# Shaping a minibinder against a viral phosphoesterase domain

A tryptophan, the first of an adjacent pair in a loop, marks the site on our target, a calcineurin-like phosphoesterase domain-containing protein from unclassified Caudoviricetes.

Target: MSRLFFTGCTHFGHANIIKLANRPFADIKQMDEALTDYWNETVRPSDRVYHLGDFAWWKKDPMPYLDRLNGEIILLRGNHDPDNWGEVYCEIKRYKRLWCMMHYPIEEWNGWFRGAAHVHCHTHKKQLVSAERRFNVGVDATAFRPINIDELEALI

Starting 86-residue minibinder: QNSRIEEIRRHFSGSNLRKIIILIRSYDFLHKRGVEALIEFEGNVATIVAEKNDRDTRADVEAVAAEIRRVLPNITVEIRYLGPAQ

Computed backbone of the complex, before any changes:
Amino acid sequence: MSRLFFTGCTHFGHANIIKLANRPFADIKQMDEALTDYWNETVRPSDRVYHLGDFAWWKKDPMPYLDRLNGEIILLRGNHDPDNWGEVYCEIKRYKRLWCMMHYPIEEWNGWFRGAAHVHCHTHKKQLVSAERRFNVGVDATAFRPINIDELEALI
Amino acid sequence: QNSRIEEIRRHFSGSNLRKIIILIRSYDFLHKRGVEALIEFEGNVATIVAEKNDRDTRADVEAVAAEIRRVLPNITVEIRYLGPAQ
């Protein structure tokens, strides 16, 4: 079974995110290199990664950043992404559980009574568990690297 | 024309829908005006953190706060500016 990761809110090339989200980087160069290195140390070329949006600063071409990253990357759309970037909402099944993906946290989601989980980013908070079966996988909550779905399942 | 909102409407309703729509519209407004900020909801509190603290930024952030209060009448809106007042 192929490995599966979630991430989001990388904000590649976005200088002001460092101050806005209180990230521990001195400048864009340090942040972008750290995000790239942590991703590639975590994700192998054969792995699948769902990126839940806000990939890069909207004034930057995202392709050079994307080309440096390992894995089969599936993009969802956040606030800073181009209009035709990716899907707003996505569902997958793993562990006999539905995993509902969206950039924004929501309070009710498909399959709740059957044990479905929700994965989001957006908030820039440091807490991974944002509610029962709801996970904030933005890099600010995951030590600036993608997180394996196995780790999230273990917290349910 | 606003396909992201239409796609969201297909999946969500109620309070989820109202909060997501106001976030999208707020970010679109701020982006068009070159204002950098983070907007987040936690419980009954909306927090806006803005990068600059000049007159135009304050006016735009206050406009967003007013619209959030109008759409979500029981919400508390908190505003913080990272830059020095100008």
């Amino acid at each position: 079974m192929s490995r599966l990761f979630f991430t989001g809110c990388t904000h590649f090339g976005h200088a002001n995110i460092i101050k806005l989200a209180n990230r521990p980087f001195a400048d864009i160069k340090q942040m972008d290199e750290a995000l790239t290195d942590y991703w590639n140390e975590t994700v192998r070329p054969s792995d699948r990664v769902y990126h839940l949006g806000d990939f890069a600063w909207w004034k930057k071409d995202p392709m050079p950043y994307l080309d440096r990253l390992n894995g089969e990357i599936i993009l969802l759309r956040g606030n800073h992404d181009p209009d035709n970037w990716g899907e707003v909402y996505c569902e997958i099944k793993r562990y006999k559980r539905l995993w509902c993906m969206m950039h924004y946290p929501i309070e009710e989601w498909n399959g709740w009574f059957r044990g479905a989980a929700h994965v989001h980013c957006h908030t820039h908070k440091k807490q991974l568990v944002s509610a029962e079966r709801r996970f904030n996988v933005g890099v600010d909550a995951t030590a600036f690297r993608p997180i394996n779905i196995d780790e999230l399942e273990a917290l349910i | 024309q606003n396909s992201r909102i239409e796609e969201i409407r297909r999946h969500f309703s109620g309070s989820n829908l109202r909060k997501i729509i106001i976030l999208i519209r707020s970010y679109d407004f701020l982006h068009k005006r070159g204002v950098e900020a983070l907007i987040e909801f936690e419980g009954n509190v909306a927090t806006i953190v803005a990068e600059k603290n000049d007159r135009d930024t304050r006016a735009d952030v206050e406009a967003v706060a007013a619209e959030i209060r109008r759409v979500l009448p029981n919400i508390t809106v908190e505003i913080r500016y990272l830059g020095p007042a100008q």

Every structure and binding effect here is a computational prediction, not a measurement. Each design is compared with the template, the best so far, and its swaps carry forward only if it is superior.

## E36→K and L38→P

Q: Binder loop residue E36 hydrogen-bonds to target H14 and N16, while L38, in strand 1, rests against target L20, A21 and H124. What do lysine and proline do here?

A: The modelled interface deteriorates sharply, and the binder cannot be placed reliably. Charge reversal may disrupt the hydrogen bonds, and proline may distort the strand.

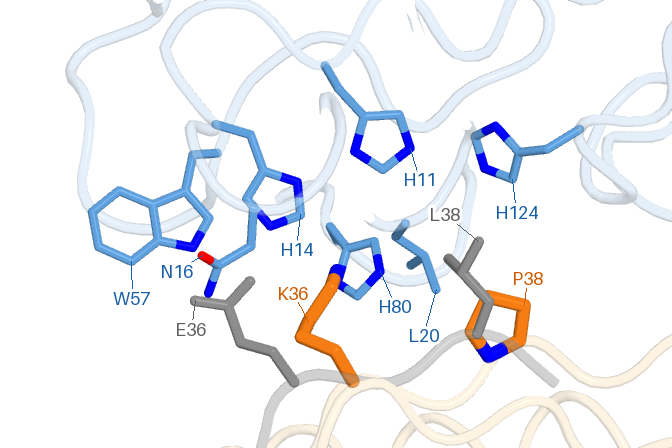
E36→K and L38→P near target H14, N16 and L20, with old side chains gray, new ones orange and target residues blue. In every panel, a dashed line is a polar contact in that particular model; the text follows the consensus of the predictions, so the two can differ.

## E7→R and I39→W

Q: In binder helix 1, E7 touches target V88 near the like-charged E87, while strand residue I39 makes a backbone hydrogen bond to target H122. How do arginine and tryptophan fare?

A: Predicted affinity decreases. R7 forms a salt bridge with target E87 and W39 keeps the backbone bond, but binder L23 loses target H122. Tryptophan's bulk may disturb nearby packing.

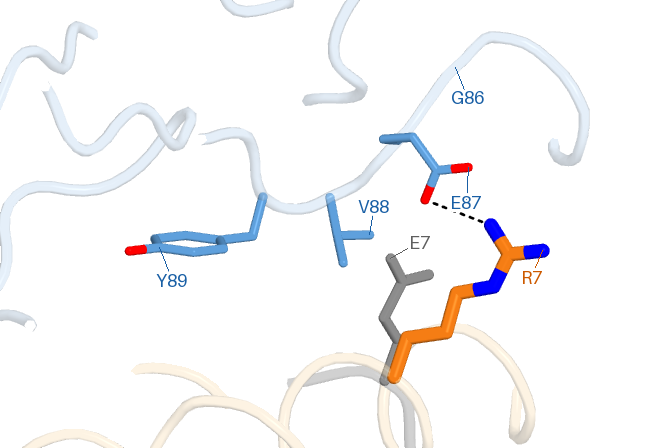
E7→R beside target E87 and V88.

## R4→Y and F12→I

Q: Binder R4, in helix 1, touches target R77 and V88 and bonds to the G78 backbone. Loop residue F12 meets target Y89, M102 and I106. What follows from tyrosine and isoleucine?

A: The pair is predicted to be advantageous and enters the template. Y4 hydrogen-bonds to target Y104 and the R77 backbone, while I12 retains M102 and I106. Removing repulsion between the arginines plausibly contributes.

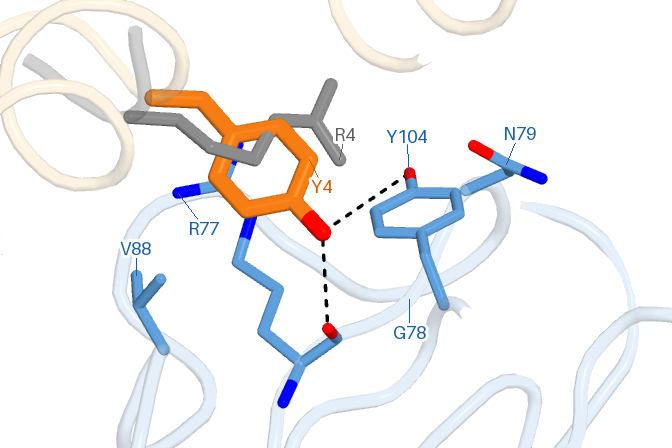
R4→Y among target R77, G78, V88 and Y104.

## Q1→R and I8→R

Q: The binder's terminal Q1 has no lasting partner, while I8, in helix 1, lies against target V88 and M102. What if both become arginine?

A: This is predicted to be severely damaging. R1 stays unengaged, R8 meets target Y89 instead, and binder Y4 loses its hydrogen bonds. Charge probably suits this hydrophobic patch poorly.

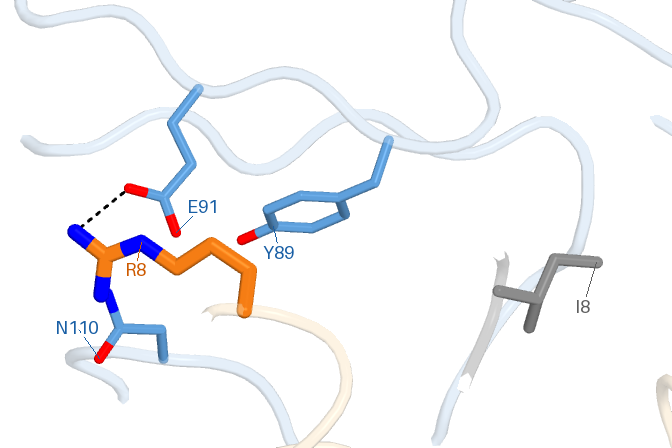
I8→R near target Y89, E91 and N110, with the old binder laid onto the new pose.

## N16→I and L23→S

Q: In binder helix 2, N16 touches target I106 and bonds to the E107 backbone, while L23 leans on target Y104 and H122. How do isoleucine and serine compare?

A: Predicted affinity decreases steeply. I16 touches target E107 without a hydrogen bond, and S23 only grazes N79 and H122. Either the missing bond or the thinner packing could be responsible.

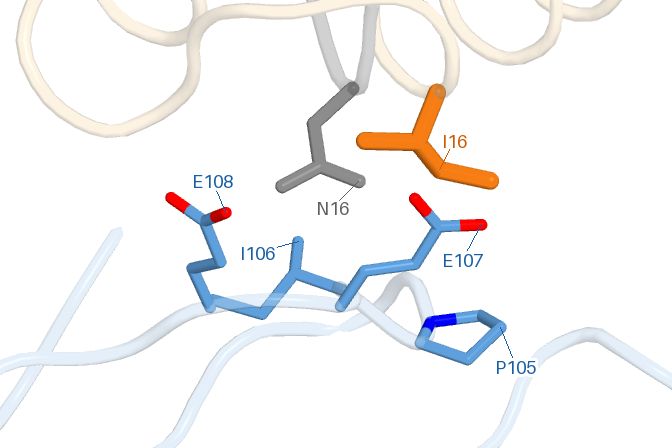
Binder N16→I beside target I106, E107 and E108.

## E36→R and A50→T

Q: Binder E36 bonds to target H14 and N16 and touches W57, while A50, in strand 2, just brushes target L20. What about arginine and threonine?

A: The design is far inferior by the score. T50 remains marginal, R36 touches target N16 and W57 without the hydrogen bonds, and binder I39 loses its backbone bond. Position 36 seems to need an acceptor, which arginine's side chain cannot supply.

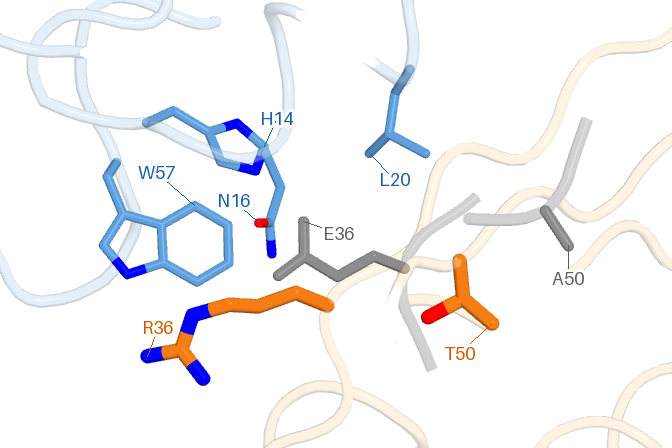
E36→R and A50→T near target H14, N16, L20 and W57.

## N16→D and E36→D

Q: Binder N16 bonds to the target's E107 backbone, and binder E36 to target H14 and N16. What does aspartate do at both?

A: The modelled interface improves, giving a new template. D16 bonds to the backbones of target E107 and E108, while D36 keeps its bonds and adds packing against H14. The shorter acid may sit more snugly, though either swap could carry the gain.

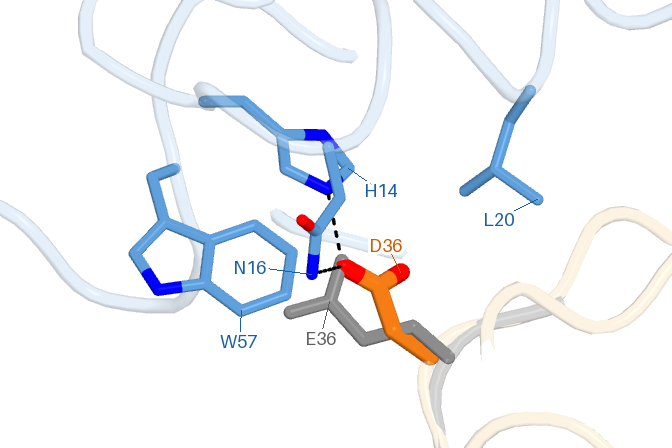
E36→D beside target H14, N16 and W57.

## I8→L and L23→F

Q: Binder I8 touches target V88 and M102, and L23 touches target Y104 and H122. What happens with leucine and phenylalanine?

A: Together they are predicted to impair binding. L8 keeps the same partners, but F23 leaves target Y104 and scarcely reaches H122, while binder Y4 and I39 each lose a hydrogen bond. The rigid ring may not fit leucine's space.

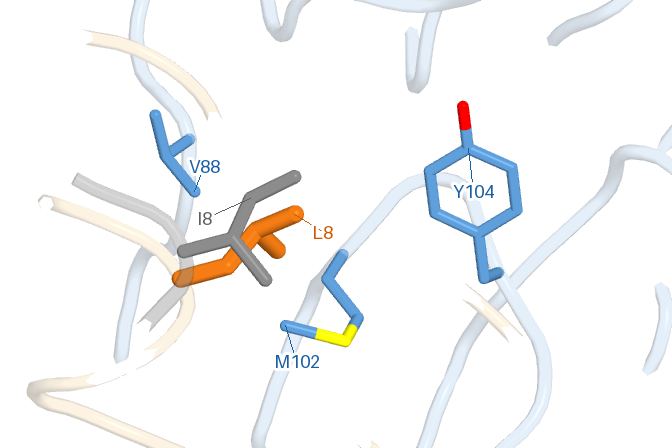
I8→L near target V88, M102 and Y104.

## D36→W and E51→S

Q: In the binder's loops, D36 bonds to target H14 and N16, and E51 touches target N16 and L20. What do tryptophan and serine bring?

A: The modelled interface deteriorates. W36 lies against target N16, W57 and W58, while S51 retains only L20. Aromatic contact apparently fails to repay the lost hydrogen bonds and packing.

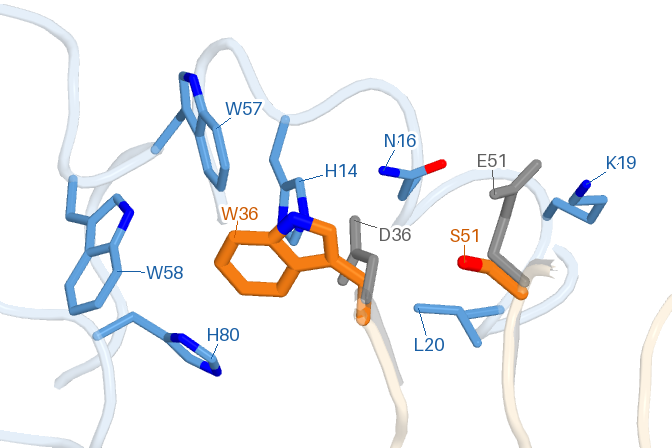
D36→W and E51→S near target N16, L20, W57 and W58.

## I20→R and D36→E

Q: Binder I20, in helix 2, touches target Y104, and D36 engages target H14, N16 and W57. Suppose they become arginine and glutamate?

A: A large decrease in predicted affinity follows. R20 keeps target Y104 and bonds to the P105 backbone, but binder I8 loses target M102. E36 keeps its bonds but no longer packs against H14. Since earlier templates accommodate glutamate, crowding by arginine is the likelier cause.

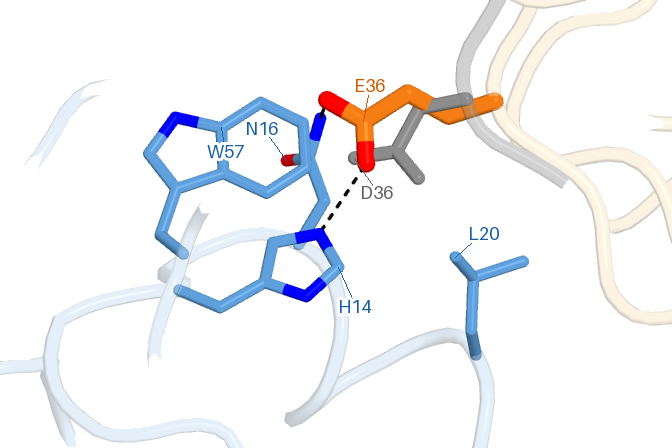
D36→E beside target H14, N16 and W57.

## Y4→R and I8→F

Q: Binder Y4 bonds to target Y104 and the R77 backbone, and I8 touches target V88 and M102. How do arginine and phenylalanine fare?

A: They are predicted to be tolerated, and the template stays. R4 bonds to the target's G78 backbone instead, and F8 additionally reaches Y104. A loss and a gain may cancel.

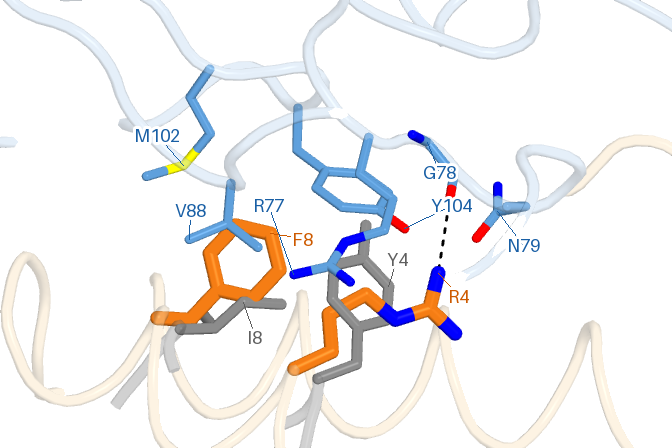
Y4→R and I8→F among target R77, V88, M102 and Y104.

## H31→M and L38→I

Q: Binder H31, in helix 2, hydrogen-bonds to target W58, and L38 contacts target I17, L20, A21 and H124. What changes with methionine and isoleucine?

A: Predicted affinity is essentially unchanged. M31 rests against target W58 and H80, and I38 keeps every partner except A21. Packing may substitute for the hydrogen bond.

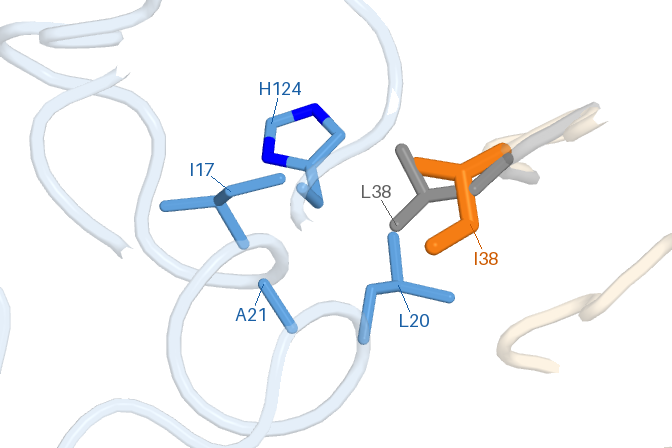
L38→I among target I17, L20, A21 and H124.

## I20→A and E40→H

Q: Binder I20 touches target Y104, and E40, in strand 1, forms a salt bridge with target K125. What comes of alanine and histidine?

A: This design is superior by the score and becomes the template. A20 still touches target Y104, H40 lies against T123 and K125, and binder Y27 and H31 gain contacts with target H80. A smaller residue may let helix 2 settle differently, but neither swap is tested alone.

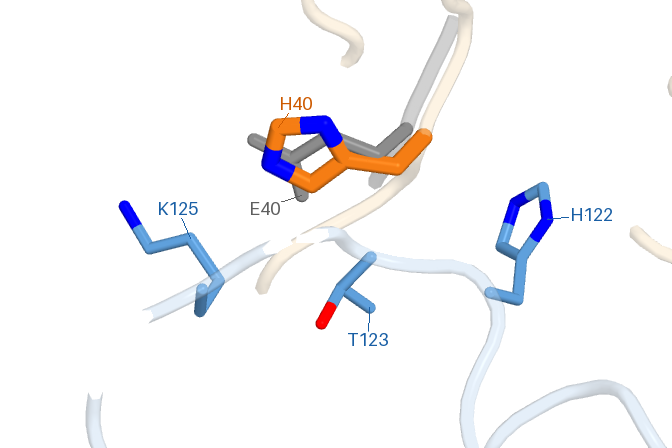
E40→H beside target H122, T123 and K125.

## I12→V and L23→E

Q: Binder I12 touches target M102 and I106, and L23 touches target Y104 and H122. What about valine and glutamate?

A: The pair is predicted to be damaging. Both keep their partners, and E23 even hydrogen-bonds to target H122, but binder A20 loses target Y104. Burying a charge may cost more than the bond returns.

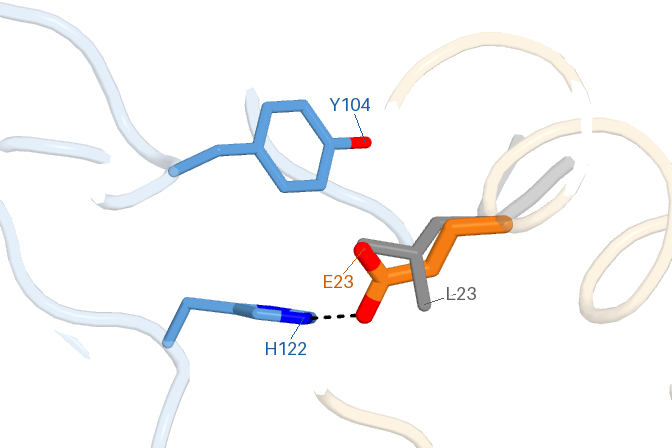
L23→E beside target Y104 and H122.

## H11→V and H31→Q

Q: Binder H11, in helix 1, touches target Y89, while H31 touches target W58 and bonds to H80. How do valine and glutamine compare?

A: The design is about level by the score. V11 adds target M102, and Q31 keeps only W58, changes that may offset each other.

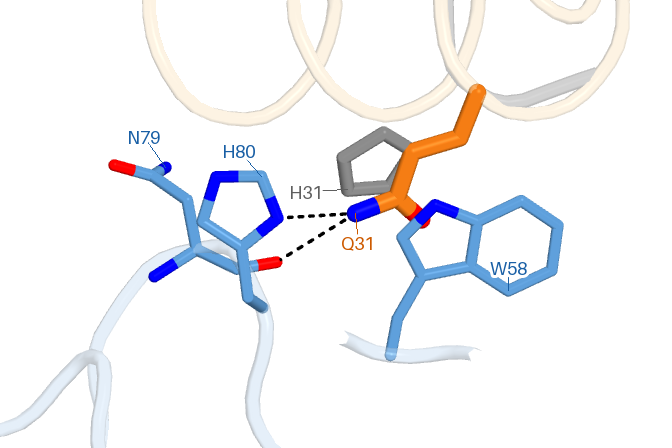
H31→Q near target W58, N79 and H80.

## E7→Q and I39→V

Q: Binder E7 touches target V88, and I39 bonds through its backbone to target H122. What do glutamine and valine do?

A: Predicted affinity holds roughly steady. Both contacts persist, probably because glutamine resembles glutamate in shape and valine suits a strand much as isoleucine does.

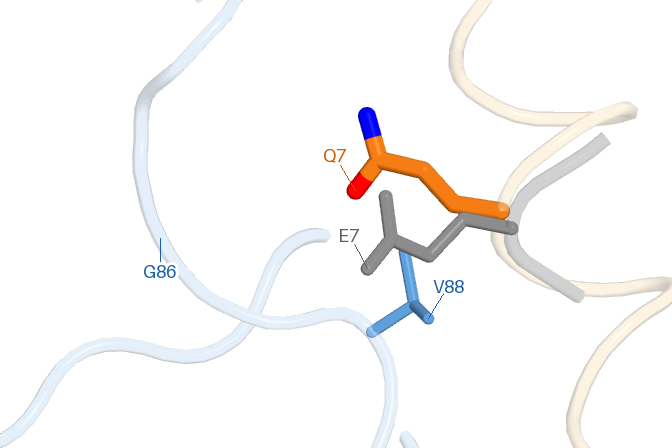
E7→Q near target G86 and V88.

## What the target wants

The best design carries R4→Y, F12→I, N16→D, I20→A, E36→D and E40→H, and is far superior to the start by the score.

Final sequence: QNSYIEEIRRHISGSDLRKAIILIRSYDFLHKRGVDALIHFEGNVATIVAEKNDRDTRADVEAVAAEIRRVLPNITVEIRYLGPAQ

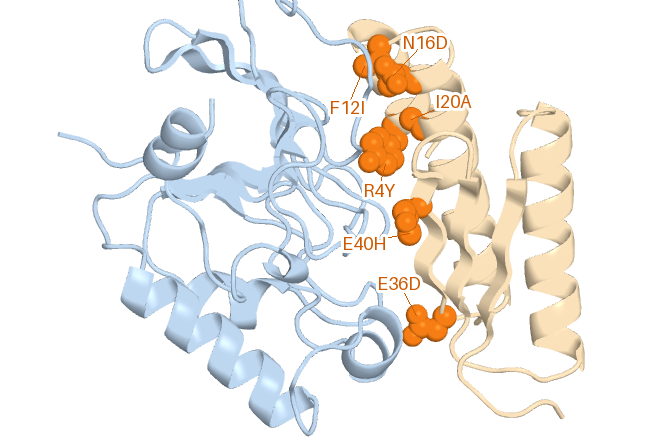
The final complex, target pale blue and binder pale orange, with side chains that differ from the start as orange spheres.

Because the swaps come in pairs, individual preferences are inferences. The predictions favor aspartate at binder position 36, facing target H14 and N16, and at binder position 16, facing the target's E107 and E108 backbone. They favor tyrosine at 4 beside target R77, hydrophobic side chains at 8 and 12 over target V88, M102 and I106, and leucine or isoleucine at 38 against target L20. Around target Y104 they prefer a small residue at 20 and leucine at 23. Histidine suits 40, while 39 contributes its backbone bond to target H122.

The predictions argue against arginine at 8 or 20, basic or bulky aromatic residues at 36, proline at 38, and serine, phenylalanine or glutamate at 23.